Interviewer: The target is a Mini-ribonuclease 3-like protein from Fusobacteriaceae.

Target sequence: MVNIDLKDAGGLPLAYLGDAVWELTVREYFVEKGYKINTMNKKVKKLVNAKAQSVIFKSILEDLDEDYKAVARRAKNSNIKSFPRSCSIMEYREATAFEALIAAFYINGETCRIKKILENHISEGEK

Starting binder sequence: SGEKAYYKELLAMLRLEVIARAMDTLKFLLAEGKGGGDDDDDDADTKFVRKIIKVLKDRFDEYLKEYKALRASRDDDDDDDDDARKAKKKKSS

Designer: All the structures and binding changes we discuss are computational predictions, not observations.

Interviewer: The first mutant puts A22V and L26A into the binder's first helix. Does it retain, exceed or fall short of the starting design's binding?

Designer: It is predicted to fall short. The binder's Ala22 only grazes the target's Ala20, while Leu26 rests against the target's Tyr16. The mutant has no reliable bound arrangement, so its contacts are unknown. Either crowding at 22 or lost packing at 26 could be responsible. The starting design remains the baseline.

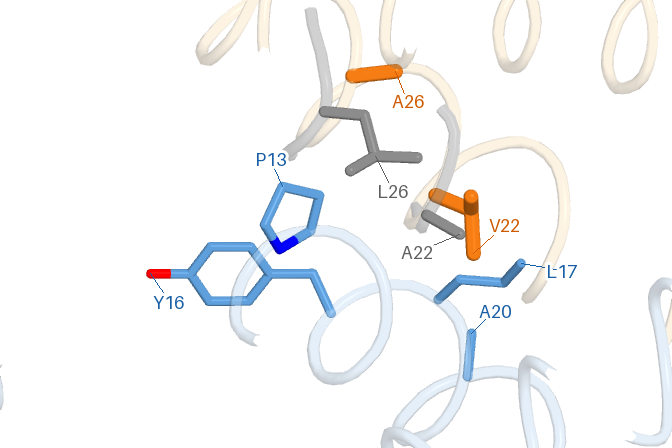
A22V and L26A are laid onto the earlier pose near target Pro13, Tyr16, Leu17 and Ala20, with old side chains gray, new ones orange and target residues blue. The close-ups each come from a single predicted structure, whose polar contacts are dashed; the description keeps to bonds found in a majority of the models.

Interviewer: Is it correct to say that L26H alone outperforms the baseline?

Designer: Correct, it is predicted to outperform it. Where leucine touched the target's Tyr16, histidine lies against Pro13, Tyr16 and Leu17 and hydrogen-bonds to the backbone of Pro13. The binder's Val18 also gains contact with the target's Glu23. A compact ring that both packs and donates a hydrogen bond seems to suit this spot. His26 joins the baseline.

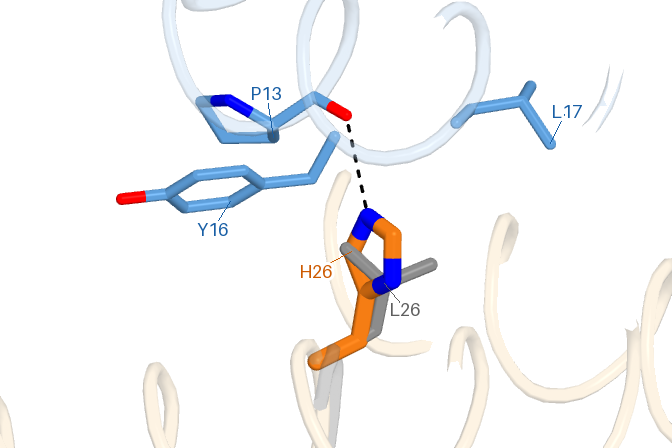
L26H is shown with target Pro13, Tyr16 and Leu17.

Interviewer: Is binding impaired by H26Y?

Designer: Yes, severely, in the prediction, and the mutant finds no dependable placement. Tyrosine is longer and carries its polar group at the far tip, so it probably cannot reproduce histidine's bond to the target's Pro13 backbone in the same space. His26 stays.

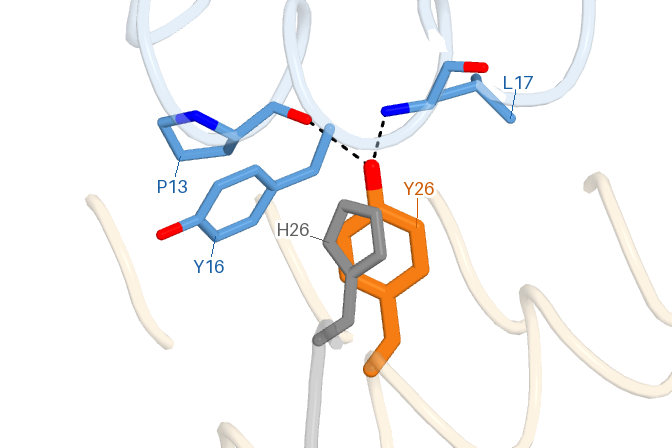
H26Y is shown with target Pro13, Tyr16 and Leu17.

Interviewer: Do R15Q, R21Q and L29V together improve the fit to the target?

Designer: No, predicted binding worsens. In the binder's first helix, Arg15 lies against the target's Leu24 and forms a salt bridge with Glu28, Arg21 pairs with Glu23, and Leu29 covers Pro13 and Tyr16. Glutamine has no charge to offer those glutamates, and valine has less reach than leucine. With the mutant's position uncertain, I cannot separate these effects.

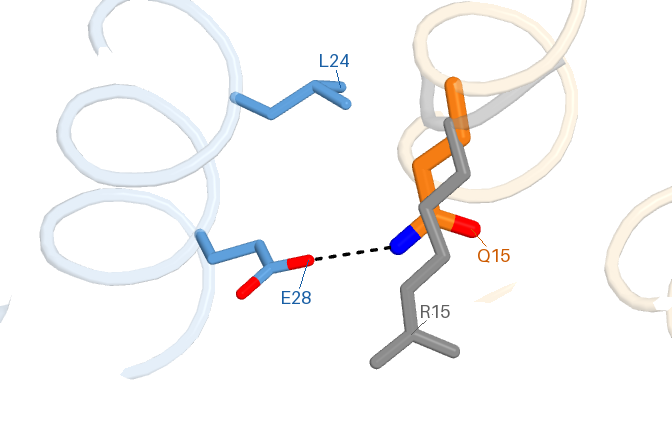
R15Q is shown with target Leu24 and Glu28.

Interviewer: Does the mutant with R15H, A22V and L29I retain, exceed or fall short of the baseline's binding?

Designer: It is predicted to fall far short, with no trustworthy pose. Histidine is shorter than the binder's Arg15 and mostly uncharged, making it a poor partner for the target's Glu28. Valine and isoleucine branch close to the backbone, which may be awkward in this helix, beside the target's Ala20 and Tyr16 respectively. Any of them could contribute.

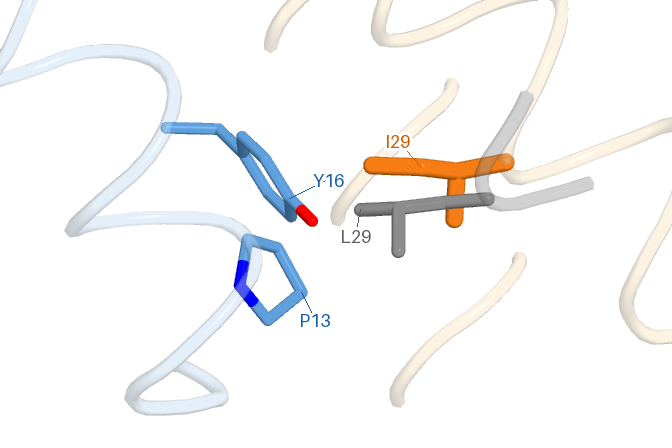
L29I is shown with target Pro13 and Tyr16.

Interviewer: Would it be correct to say that I52V, in the binder's second helix, outperforms the baseline?

Designer: Incorrect, it is predicted to underperform. Ile52 sits against the target's Pro13, whereas valine touches Leu17 instead. Removing a methyl group may leave this hydrophobic patch less well filled, so Ile52 stays.

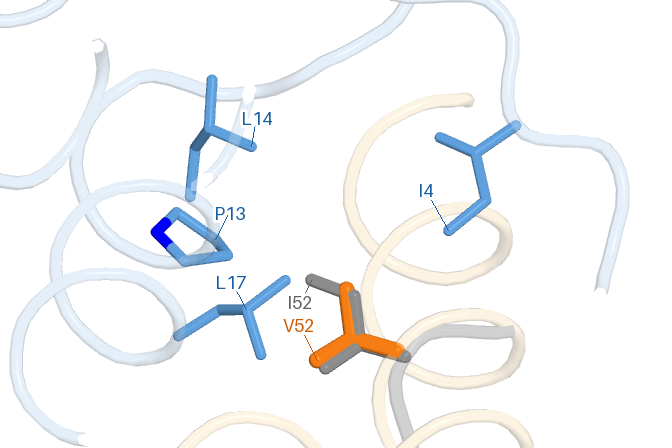
I52V is shown with target Ile4, Pro13, Leu14 and Leu17.

Interviewer: Is binding impaired by V49E with I52W?

Designer: Yes, it is predicted to be badly impaired, and no clear complex emerges. The binder's Val49 and Ile52 both contact the target's Pro13. Glutamate brings a charge to that nonpolar surface and tryptophan adds considerable bulk, so either might disrupt the fit.

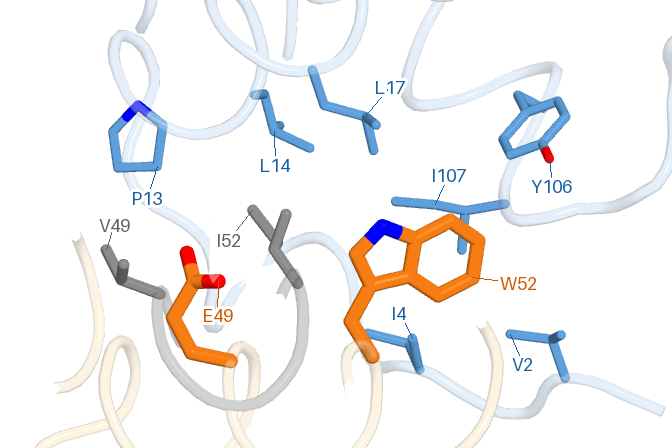
I52W and V49E are shown with target residues including Ile4, Pro13, Leu14 and Leu17.

Interviewer: Do L11Q, L29Q and R59V improve complementarity?

Designer: No, computed binding worsens. The binder's Leu11 leans on the target's Glu28, Leu29 covers Pro13 and Tyr16, and Arg59, in the second helix, hydrogen-bonds to Tyr106. The glutamines make nonpolar contact points polar, and valine's side chain cannot form that hydrogen bond. The mutant's placement is too uncertain to say which matters most.

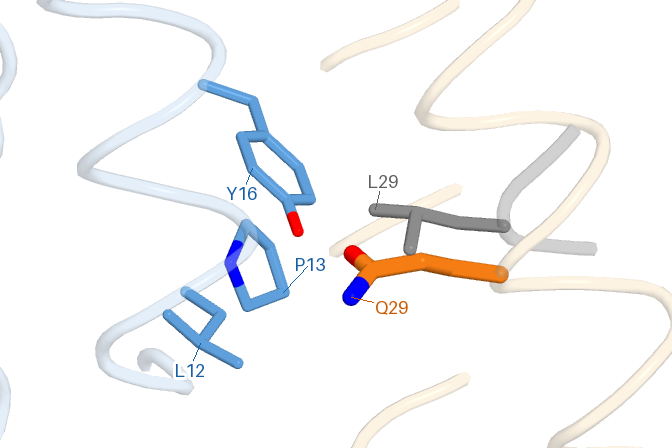
L29Q is shown with target Leu12, Pro13 and Tyr16.

Interviewer: Does A22L alone retain, exceed or fall short of the baseline's binding?

Designer: It falls far short in the prediction, without a credible bound pose. The binder's Ala22 makes only faint contact with the target's Ala20, but that need not mean there is spare room. I infer that the helix approaches too closely for a larger side chain, which also fits both mutants containing Val22.

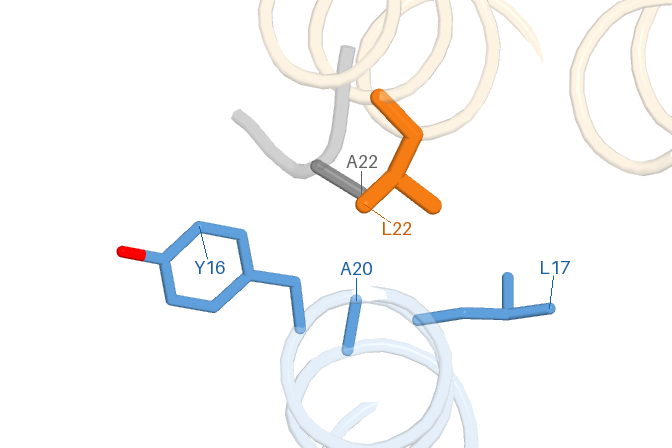
A22L is shown with target Tyr16, Leu17 and Ala20.

Interviewer: Is it correct that L29K outperforms the baseline?

Designer: No, it is expected to underperform, and its pose is unresolved. Lysine puts a charge where the binder's leucine meets the rings of the target's Pro13 and Tyr16. Leucine's nonpolar character and shape may both matter, since the mutants with valine, isoleucine or glutamine here also fare worse, though those carry other substitutions.

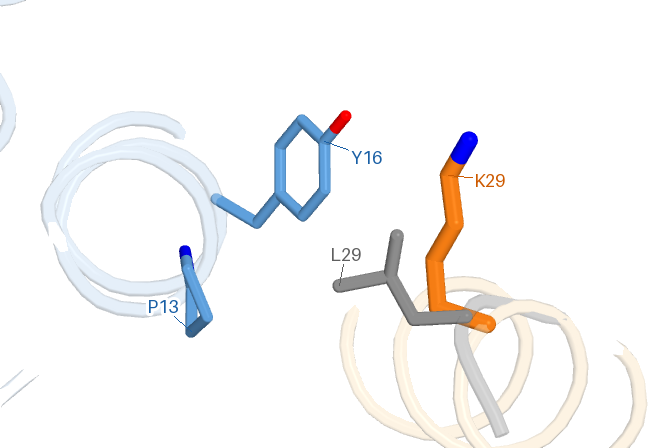
L29K is shown with target Pro13 and Tyr16.

Interviewer: Is binding impaired by F48V, V55M and K90L together?

Designer: Not at all, it is predicted to be greatly enhanced. In the binder's second helix, Phe48 spans the target's Ile4, Ala9, Pro13 and Leu14, while the smaller valine settles against Asp8 and Ala9. Val55 just brushes the target's Ile4, whereas methionine reaches Val2, Ile4 and Tyr106. Position 90, in the third helix, has no lasting target contact either way. Less bulk at 48 and more reach at 55 may seat the helix better, but no substitution is isolated. All three enter the baseline.

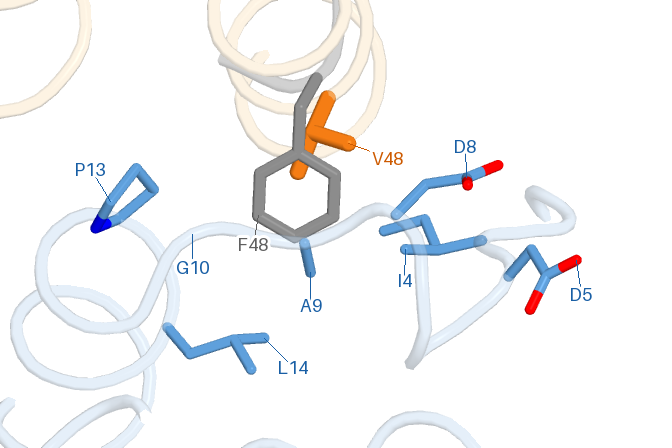
F48V is shown with target residues including Ile4, Asp8, Ala9, Pro13 and Leu14.

Interviewer: Does S93N improve the interface?

Designer: No, predicted binding is essentially unchanged. This is the binder's terminal residue, and neither serine nor asparagine stays in contact with the target. The baseline keeps Ser93.

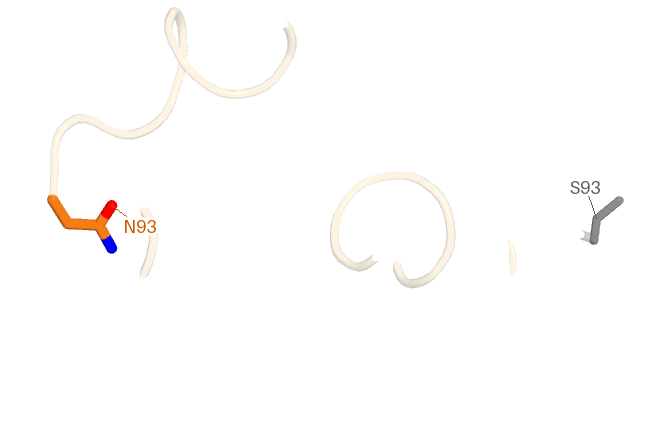
S93N is shown with the old binder laid onto the new pose and no target residue near enough to draw.

Interviewer: Does the mutant with Y7K and G33Y retain, exceed or fall short of the baseline's binding?

Designer: It is predicted to exceed it. These lie toward opposite ends of the binder's first helix. Lys7 keeps tyrosine's contact with the target's Val31 and adds a hydrogen bond to the backbone of Glu32, a natural pairing of carbon chain and polar tip. The binder's Leu10 also gains contact with Val31. Tyr33 skims the target's Pro13, where glycine made no lasting contact. The hydrogen bond is a plausible contributor, but the credit belongs to the pair, and both are carried forward.

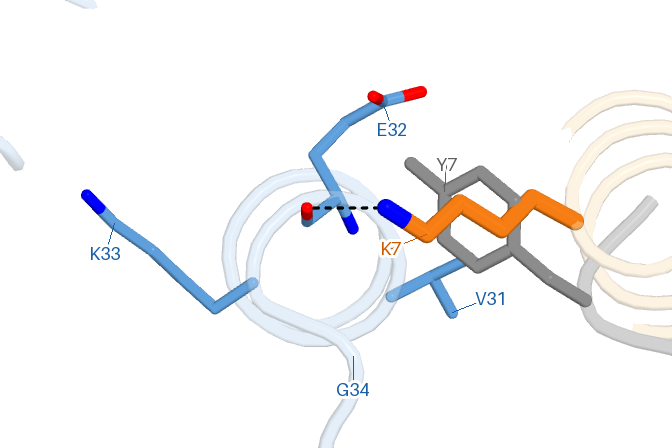
Y7K is shown with target Val31, Glu32, Lys33 and Gly34.

Interviewer: Is it correct to say that D38P with S93N outperforms the baseline?

Designer: Incorrect, predicted performance is on par. Both are binder loop positions that do not engage the target before or after substitution. Neither change is kept.

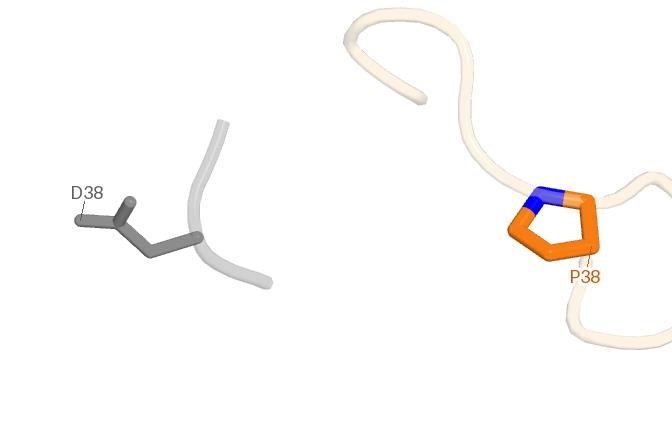
D38P is shown with the old binder laid onto the new pose and no target residue near enough to draw.

Interviewer: Is binding impaired by I52F, K54R and M55Q?

Designer: Yes, the prediction is weaker binding. Phe52 extends isoleucine's contacts with the target's Pro13 and Leu17 to Ile4, Leu14 and Ile107. However, Arg54 loses lysine's contact with Val2, and Gln55 only grazes Val2, giving up methionine's hold on Ile4 and Tyr106. Nearby, the binder's Val48 leaves the target's Asp8, Leu56 leaves Leu17, and Lys51 loses its hydrogen bond to the Asn3 backbone. Wider contact at one position apparently fails to offset losses along the helix, though I cannot blame a single substitution.

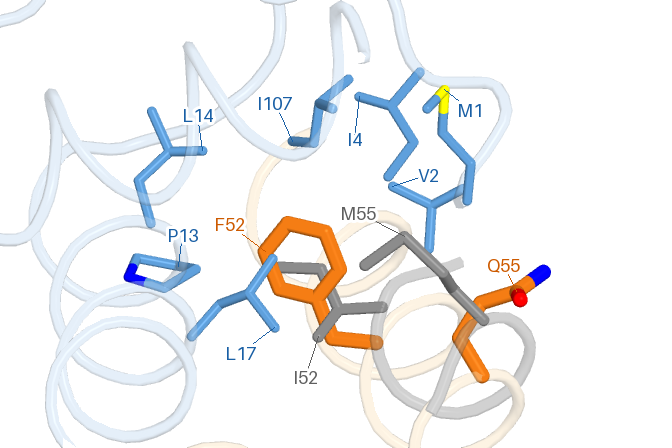
I52F and M55Q are shown with target residues including Val2, Ile4, Pro13, Leu14, Leu17 and Ile107.

Interviewer: Do R21K and M23I improve complementarity?

Designer: No, computed binding is about the same. The binder's Lys21 does not maintain arginine's salt bridge with the target's Glu23, and binder position 23 stays out of contact. That suggests the bridge is dispensable, unless Ile23 compensates indirectly. The baseline is unchanged.

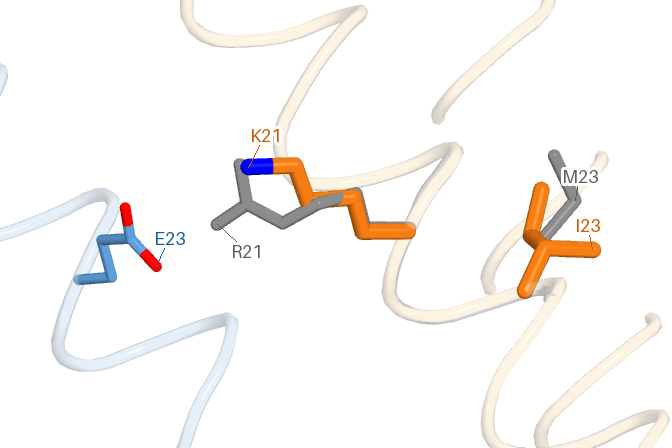
R21K and M23I are shown with target Glu23.

Interviewer: Does the mutant with L11E, Y33E and I52R retain, exceed or fall short of the baseline's binding?

Designer: It is predicted to fall far short, with no convincing pose. Glu11 puts a negative charge where leucine rested on the target's Glu28, Glu33 replaces a light touch on Pro13, and Arg52 brings a charge to nonpolar Pro13 and Leu17. Charge repulsion and charge burial are both plausible causes.

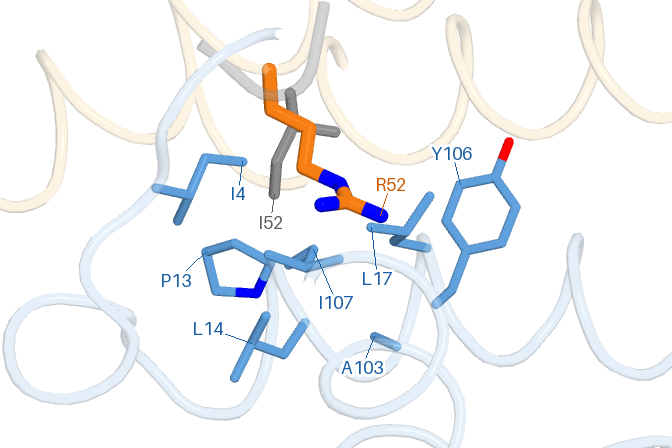
I52R is laid onto the earlier pose near target residues including Ile4, Pro13, Leu14, Leu17 and Tyr106.

Interviewer: Which design comes out best overall?

Designer: The one combining Y7K, L26H, G33Y, F48V, V55M and K90L. It is predicted to bind far better than the start, with a confidently modelled interface.

Final binder sequence: SGEKAYKKELLAMLRLEVIARAMDTHKFLLAEYKGGGDDDDDDADTKVVRKIIKMLKDRFDEYLKEYKALRASRDDDDDDDDDARKAKKLKSS

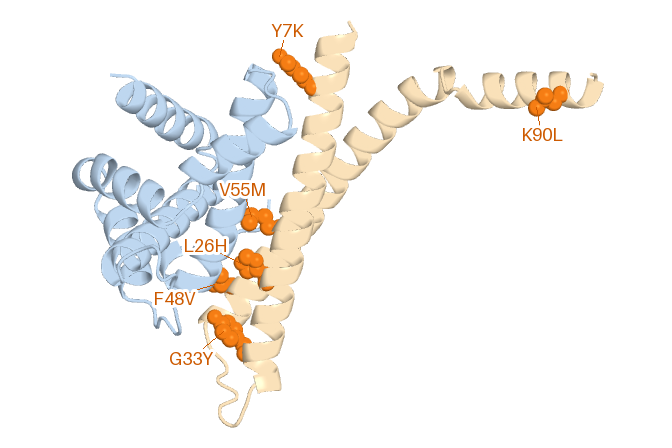
The final complex is shown with the target pale blue, the binder pale orange and side chains that differ from the start as orange spheres.

Interviewer: What does this target want from a binder?

Designer: The predictions favor two helices laid over a largely nonpolar surface. Around the target's Pro13, Tyr16 and Leu17, the clearest preferences are histidine at binder position 26 for packing and a backbone hydrogen bond, a small alanine at 22, leucine at 29 and isoleucine at 52.

Other preferences rest on combined substitutions. In the binder's first helix, they are lysine at 7 to reach the target's Glu32 backbone, leucine at 11 and arginine at 15 beside Glu28. In the second, they are small hydrophobic residues at 48 and 49, methionine at 55 against the target's Val2, Ile4 and Tyr106, and arginine at 59 to bond with Tyr106. The binder's Leu10, Leu14, Val18, Thr25, Lys51 and Leu56 also contribute contacts but are never varied.

The predictions argue against extra bulk at binder positions 22 and 26, shortening 52, and charges facing the target's Pro13 patch. The loop substitutions at 38 and 93 offer no predicted gain.